# Mutating a minibinder against a Knr4/Smi1-like protein

The target was a Knr4/Smi1-like domain-containing protein from Micromonosporaceae, possibly a single domain of it.

Target sequence: MPYYQPQQPASAQNLARLEERVGRTLPASYRDHLLQQDGGRMDNNDQYLHTVFSVGDVKPIASIFSRLDTFAGRVPEWLLPVARDEGGNLFALSLREKDFGSVWFWDHEFEADEGEPPTEDNIRLITSDWATFIQSMNPITI

The site lay mostly on loops, with some strand and helix. It mixed charged residues (Arg41, Asp43, Lys59, Arg84, Glu86) and polar ones (Asn44, His50) with aromatic and aliphatic side chains (Tyr4, Tyr48, Ile61, Ile140, Ile142). An 81-residue minibinder faced it with helices 1 and 3.

Starting binder: SEFDDYLEHRAEHFLALYNRLRELIGDDDPGAEALAKAKEEFTAIYAATKAGDLDEDDFEERSSSILYRLFKMLRYRLRQQ

Predicted structure:
């Protein structure tokens, strides 16, 4: 994992809080990831992923709970935002049955206008699960 | 501190990107002015953060904007070949 600063594992209690907030169990590979380290800042990588959001008591910019509030009504309801890139875009997990736990990119530049419901015009599928996505990330070669 | 390590990590990354783009962009290229401005911007927010005049979340957001612009410039230049 390309975290360059250690963070504590997520607590089972905080994972349960997130599951209660979203109304279902979390995708297994994502849950396991947070049990190893509860989010944090990633080293430079080819997905430009900056932060995986934490389920703990952290600053709003790094809190999955604060991010859910901020993006409510802006992201399709079946997507759980779990990380951001350098450009303000999101990596999100599908919570719907047909592709549960799949990883999607949400492009901030093309989101629906303020006051309009979210569309699916600015999302794209990346991988089938979180573990596959993390394993596919590489250091940036400059 | 944890933030100090982050600050230096970001500065190192910025300089690597800047130097790479300097190799690809000639002085007469419109990108040279944009690259010079990005360096001025990063230098300013770095200095302001060290001085306590810019808070850590603002530095994080502003440095992300600058680095993302440089990545887009690099991608464009590499695909131009």
């Amino acid at each position: 994992m390309p975290y360059y600063q250690p963070q504590q594992p997520a607590s089972a209690q905080n994972l349960a809080r997130l599951e209660e907030r979203v109304g279902r169990t979390l995708p297994a590979s994502y849950r396991d990831h947070l049990l190893q380290q509860d989010g944090g800042r990633m080293d430079n990588n080819d997905q430009y992923l900056h932060t995986v959001f934490s389920v703990g008591d952290v600053k709003p910019i790094a809190s999955i709970f604060s991010r859910l509030d901020t993006f409510a009504g802006r992201v399709p309801e079946w997507l759980l935002p779990v990380a951001r890139d350098e450009g303000g875009n999101l990596f999100a997990l599908s919570l719907r049955e047909k592709d549960f736990g799949s990883v999607w990119f949400w492009d901030h530049e093309f989101e629906a206008d303020e006051g309009e419901p979210p569309t699916e015009d600015n999302i794209r599928l990346i991988t089938s699960d979180w573990a596959t996505f993390i394993q596919s990330m590489n250091p940036i070669t400059i | 501190s944890e933030f100090d390590d982050y600050l230096e990590h970001r500065a190192e990354h910025f300089l690597a990107l800047y130097n790479r783009l300097r190799e690809l962009i000639g002085d007469d290229d419109p990108g040279a002015e944009a690259l010079a401005k990005a360096k001025e911007e990063f230098t300013a927010i770095y200095a302001a953060t060290k001085a306590g005049d810019l808070d850590e979340d603002d530095f994080e957001e502003r440095s992300s904007s600058i680095l993302y612009r440089l990545f887009k410039m690099l991608r464009y230049r590499l695909r131009q070949q």

All structures and binding effects here were computed, not measured, and may be mistaken. Each round mutated the working design, the best one so far, and was judged against it. Mutated residues always belong to the binder.

## Leucine 17 to phenylalanine, glutamate 60 to arginine

Leu17, on helix 1, grazed the target's Ile142. Glu60, on helix 3, formed salt bridges with the target's Arg41 and Arg84 and lay against its His50. Our model estimated that the two mutations greatly diminished binding. No reliable pose emerged. An arginine facing two arginines was probably repelled, although Phe17 may also have contributed.

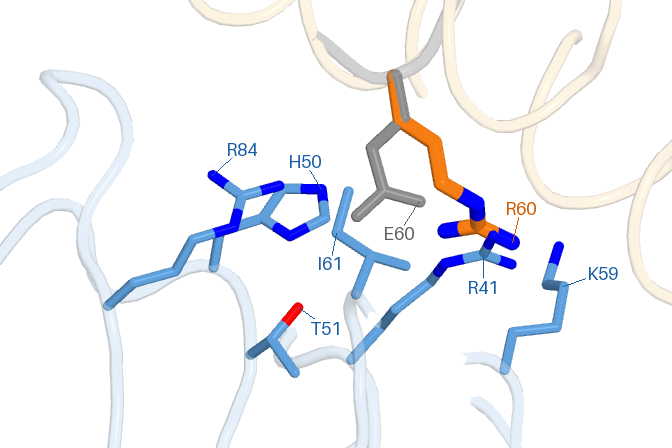
Glutamate 60 (gray) to arginine (orange), laid onto the earlier pose near target Arg41, His50 and Arg84 (blue). These views use one predicted model apiece and draw its polar contacts as dashes; the description keeps to bonds found in a majority of the models.

## Histidine 13 to glutamine

His13, on helix 1, rested on the target's Asn44 and hydrogen-bonded to it. With glutamine there, the binder was predicted to grip more tightly, and this became the working design. Gln13 kept the hydrogen bond, perhaps with an easier fit for its flexible amide. Elsewhere, binder Ser64 gained a hydrogen bond to target Arg84, while binder Glu2 lost bonds to target Gln5 and Gln7.

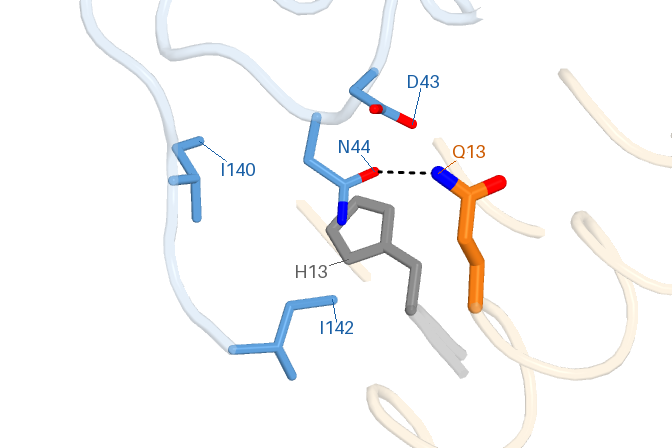
Histidine 13 to glutamine, with target Asp43 and Asn44.

## Tyrosine 68 to lysine

Tyr68, on helix 3, lay against the target's Tyr48, Glu86 and Gly87 and hydrogen-bonded to its Asn89. The binding prediction for lysine was far weaker, and the complex could not be modelled with confidence. A positive charge near Glu86 apparently could not replace the broad surface of the ring.

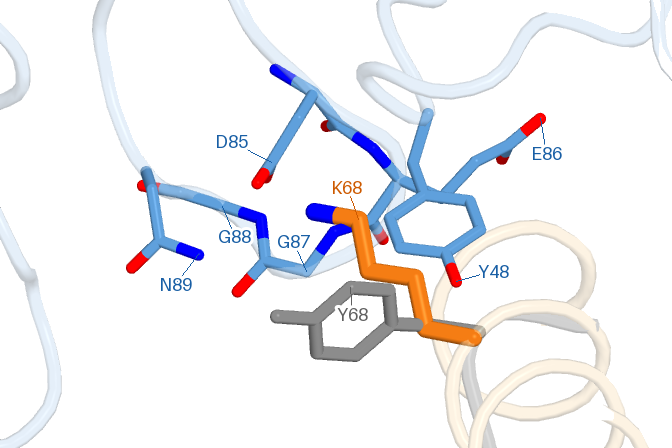
Tyrosine 68 to lysine, laid onto the earlier pose beside target Tyr48, Glu86 and Asn89.

## Tyrosine 68 to glutamine

The same tyrosine, spanning the target's Tyr48, Glu86, Gly87 and Asn89, was next replaced by a neutral amide. Our model estimated a large loss of binding, again without a trustworthy pose. Glutamine can hydrogen-bond, so the result suggested that the ring's packing was what mattered.

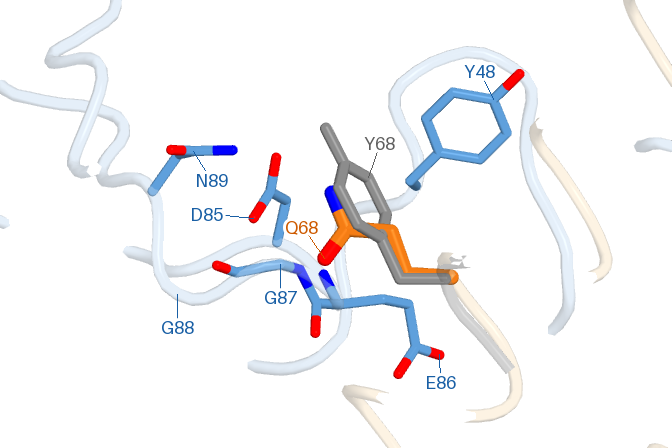
Tyrosine 68 to glutamine, laid onto the earlier pose beside target Tyr48, Glu86 and Asn89.

## Leucine 17 to asparagine, glutamate 56 to tyrosine

Leu17 now sat against the target's Ile142, and Glu56, on helix 3, formed a salt bridge with its Lys59. With both mutations, the binder was expected to hold far more loosely. The pose shifted: Asn17 hydrogen-bonded to target Asn44 and Tyr48, and Tyr56 to target Arg41. These bonds seemingly did not repay the lost hydrophobic contact and charge pair, though neither mutation could be blamed alone.

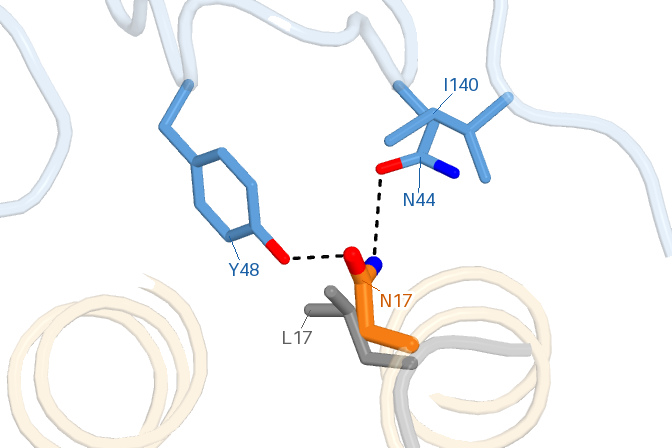
Leucine 17 to asparagine near target Asn44 and Tyr48, with the old binder laid onto the new pose.

## Glutamine 13 to methionine, serine 64 to glutamate

Gln13 hydrogen-bonded to the target's Asn44. Ser64, on helix 3, bonded to the target's Arg84 and Glu86. Predicted binding weakened with this pair. In a shifted pose, Met13 touched target Asn44, Tyr48, Glu86 and Ile140. Glu64 formed salt bridges with target Arg41 and Arg84 but came close to the like-charged Glu86. That repulsion, or the lost hydrogen bond at position 13, may have outweighed the gains.

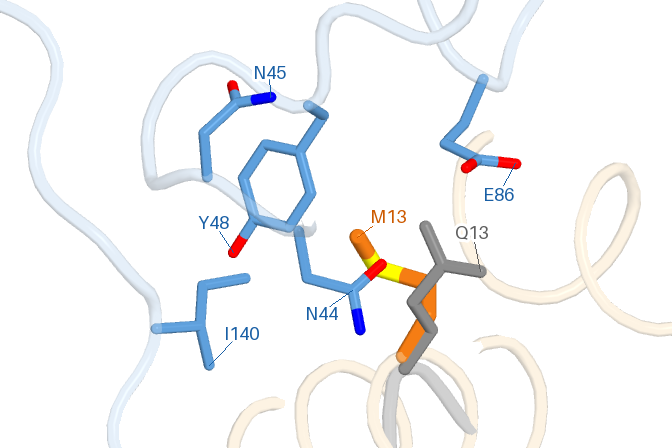
Glutamine 13 to methionine near target Asn44, Tyr48 and Ile140, with the old binder laid onto the new pose.

## Arginine 10 to glutamate

Arg10, on helix 1, formed a salt bridge with the target's Glu86. Our model estimated that reversing its charge sharply reduced binding, and it found no dependable pose. The mutation most likely turned an attraction into a repulsion between two carboxylates.

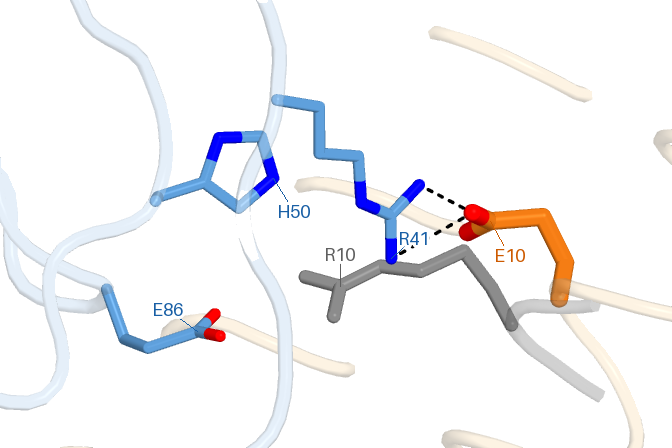
Arginine 10 to glutamate, with target Arg41, His50 and Glu86.

## Glutamate 61 to leucine, phenylalanine 71 to leucine

On helix 3, Glu61 leaned on the target's Ile61, and Phe71 on its Asn44 and Tyr48. With both leucines in place, a tighter grip was predicted, and they entered the working design.

Leu61 offered target Ile61 a hydrophobic partner in place of a charge. Leu71 kept the ring's contacts and also reached target Ile140, while binder Arg75 settled against target Asp46 and Tyr48. Better packing from either mutation could explain the gain, which came despite lost hydrogen bonds from binder Gln13 and Tyr68.

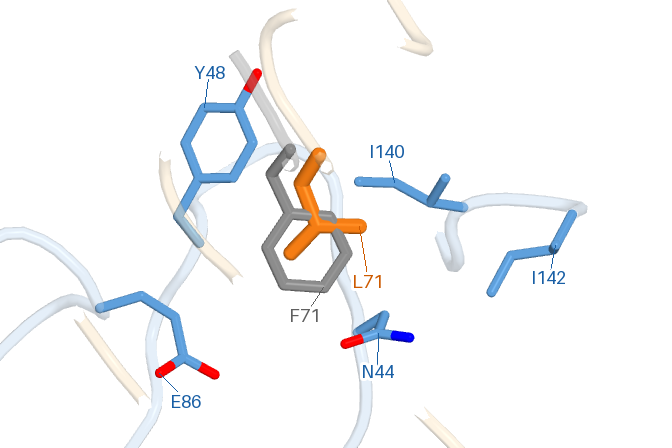
Phenylalanine 71 to leucine, with target Asn44, Tyr48 and Ile140.

## Tyrosine 68 to leucine, arginine 75 to valine

Tyr68 covered the target's Tyr48, Glu86 and Gly87. Arg75, further along helix 3, lay on the target's Asp46, Tyr48 and Ile140, hydrogen-bonding to Tyr48 and the Asp46 backbone. The computed verdict was much weaker binding. Leu68 no longer reached Gly87, and Val75 only brushed Tyr48 and Ile140. Both side chains were probably too short, but their effects could not be separated.

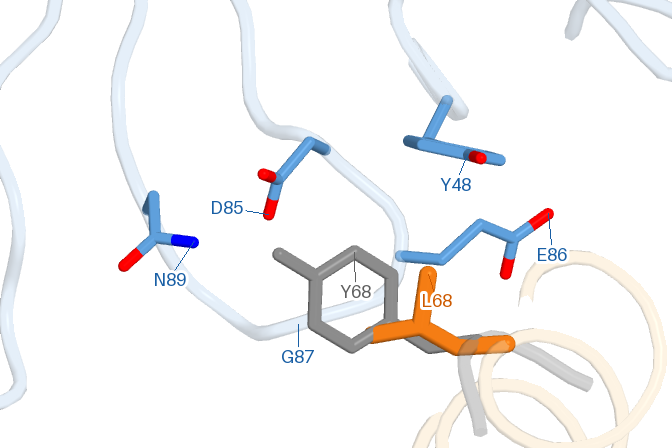
Tyrosine 68 to leucine, with target Tyr48, Glu86 and Gly87.

## Histidine 9 to leucine

His9, on helix 1, rested against the target's Tyr4 and hydrogen-bonded to its Asp43. Our model estimated that leucine greatly diminished binding. Leu9 still met Tyr4 but could not bond to Asp43, which suggested that this position needed polarity as well as bulk.

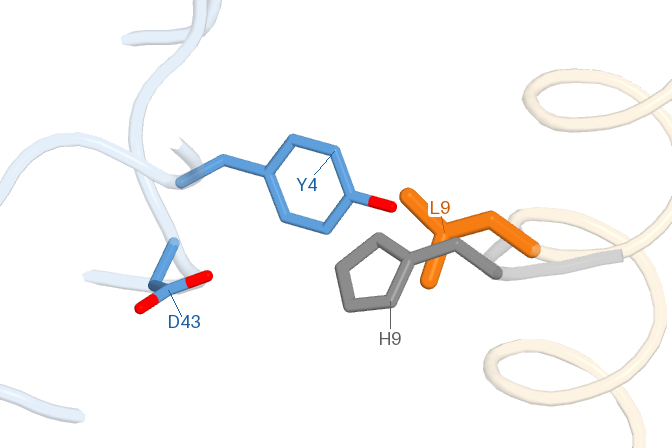
Histidine 9 to leucine, with target Tyr4 and Asp43.

## Tyrosine 6 to tryptophan, leucine 67 to isoleucine

Tyr6, on helix 1, lay against the target's Arg41 and His50 and hydrogen-bonded to the latter. Leu67, on helix 3, hardly reached the target's Asn44. The doubly mutated binder was predicted to hold more tightly and became the working design.

Trp6 gave up the hydrogen bond but spread across target Tyr4, Arg41 and His50. Ile67 met target Glu86, and binder Gln13 regained its bond to target Asn44. The wider packing plausibly helped, though neither mutation was tried alone.

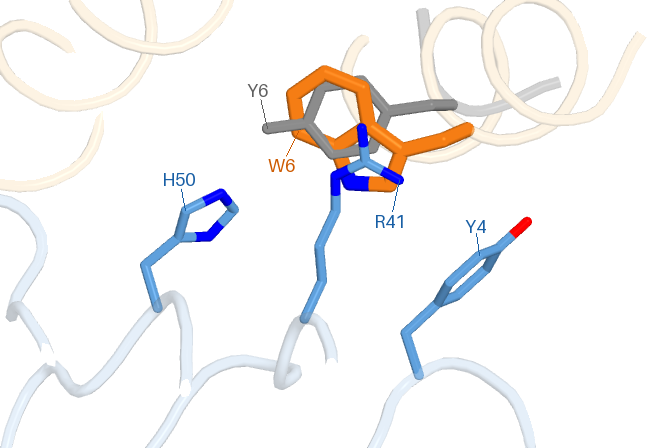
Tyrosine 6 to tryptophan, with target Tyr4, Arg41 and His50.

## Glutamate 2 to tyrosine, glutamate 56 to glycine

Glu2, at the start of helix 1, was again hydrogen-bonded to the target's Gln7, and Glu56 paired with its Lys59. The prediction for these mutations was weaker binding. Tyr2 lay against target Tyr4, Gln5 and Arg41, while Gly56 made no lasting contact. Losing the polar contacts may have cost more than the ring added, and glycine also tends to destabilize helices.

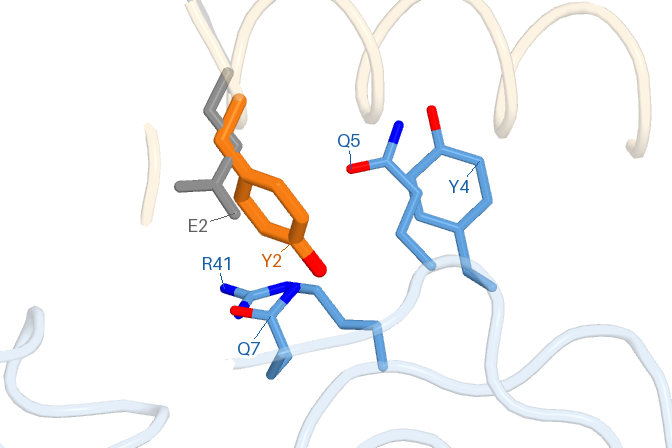
Glutamate 2 to tyrosine, with target Tyr4, Gln5, Gln7 and Arg41.

## Glutamate 60 to methionine, serine 64 to threonine

Glu60 formed a salt bridge with the target's Arg41, hydrogen-bonded to its His50 and touched its Ile61. Ser64 bonded to the target's Arg84 and Glu86. Our model estimated a steep drop in binding and gave no credible pose. Methionine could not replace the charge, and threonine's extra methyl may have crowded this polar patch. Either could have been responsible.

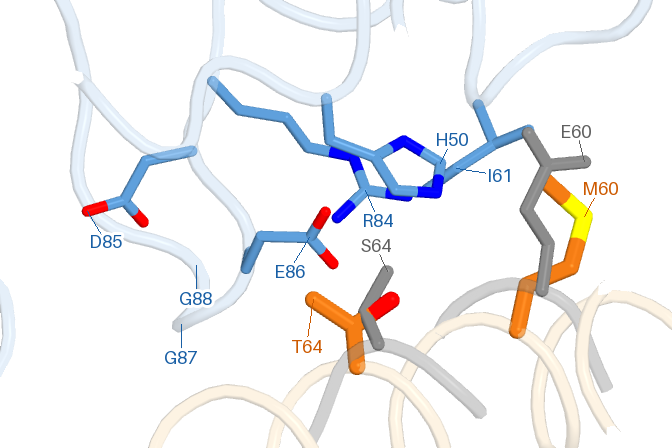
Glutamate 60 to methionine and serine 64 to threonine, with target His50, Ile61, Arg84 and Glu86.

## Glutamate 60 to lysine, leucine 71 to phenylalanine

Glu60 was paired with the target's Arg41, and Leu71 nestled against its Asn44, Tyr48 and Ile140. With both changed, the expected grip was far looser, and no pose was convincing. Earlier working designs had tolerated Phe71, so lysine facing the target's arginines was the likelier cause.

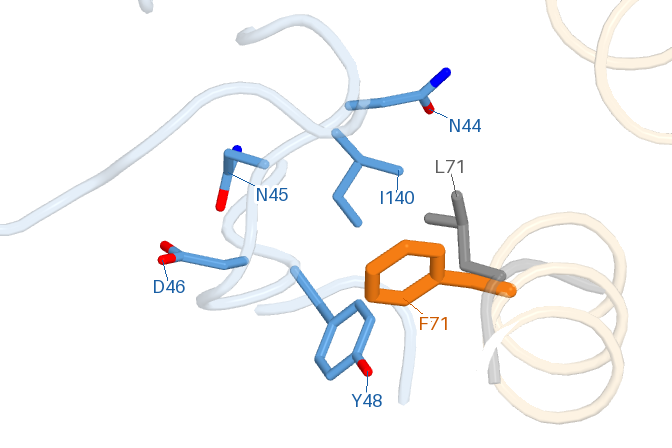
Leucine 71 to phenylalanine, laid onto the earlier pose near target Asn44, Tyr48 and Ile140.

## Glutamate 2 to lysine

Glu2 hydrogen-bonded to the target's Gln7. For lysine, computed binding fell sharply. Lys2 found no stable partner, and binder Gln13, Glu60 and Ile67 each lost a packing contact. Repulsion from nearby target Arg41 was possible, but the contacts did not fully explain so large a loss.

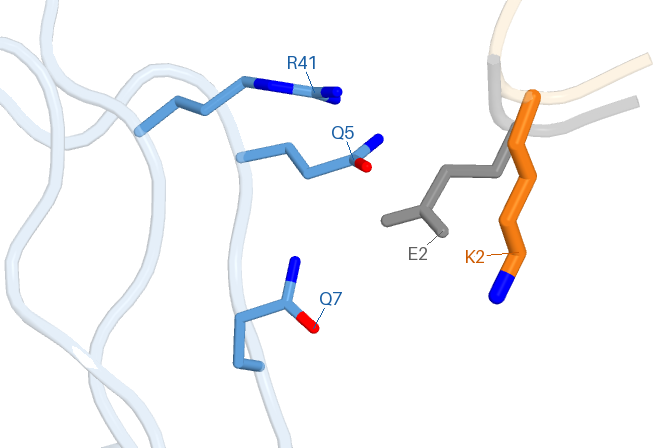
Glutamate 2 to lysine, with target Gln5, Gln7 and Arg41.

## Glutamine 13 to alanine, leucine 78 to serine

Gln13 both touched and hydrogen-bonded to the target's Asn44, while Leu78, on helix 3, skimmed its Thr141. Our model estimated that these mutations diminished binding. Ala13 scarcely reached Asn44, Ser78 held no contact, and binder Leu71 lost its packing with target Asn44 and Ile140. Either truncation may have loosened this part of the interface.

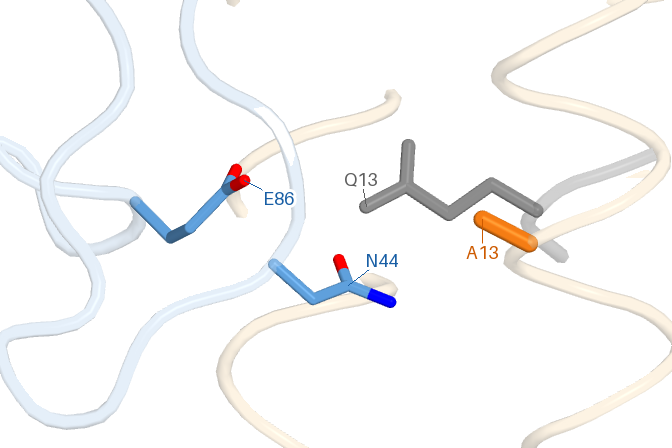
Glutamine 13 to alanine, with target Asn44 and Glu86.

## The resulting design

The best design carried histidine 13 to glutamine, glutamate 61 to leucine, phenylalanine 71 to leucine, tyrosine 6 to tryptophan and leucine 67 to isoleucine. It was predicted to bind far better than the starting binder, with a confidently modelled interface.

Final binder: SEFDDWLEHRAEQFLALYNRLRELIGDDDPGAEALAKAKEEFTAIYAATKAGDLDEDDFELRSSSIIYRLLKMLRYRLRQQ

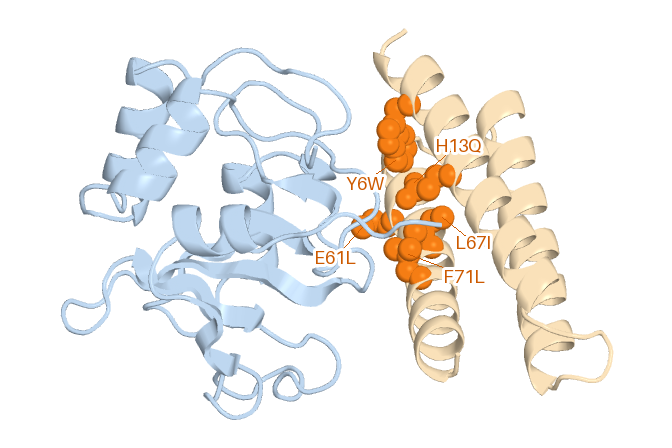
The final complex, with the target pale blue, the binder pale orange and the mutated side chains as orange spheres.

## What the target wanted from a binder

The predictions favored matched charges and hydrogen bonds. Single mutations supported binder Arg10 opposite target Glu86, His9 beside target Asp43, Gln13 beside target Asn44, and glutamate over lysine at position 2. They also supported the ring of binder Tyr68 across target Tyr48, Glu86 and Gly87.

Paired mutations gave less certain support to binder Glu60 near target Arg41, Glu56 near target Lys59, a small Ser64 between target Arg84 and Glu86, and a long Arg75 reaching target Asp46. They also pointed to hydrophobic packing by binder Trp6, Leu17, Leu61, Ile67 and Leu71.

The predictions disfavored reversing the charge at binder positions 2, 10 or 60, removing the ring at 68, and making position 9 nonpolar. Extra contacts were no guarantee of better predicted binding when they came at the expense of established salt bridges or hydrogen bonds.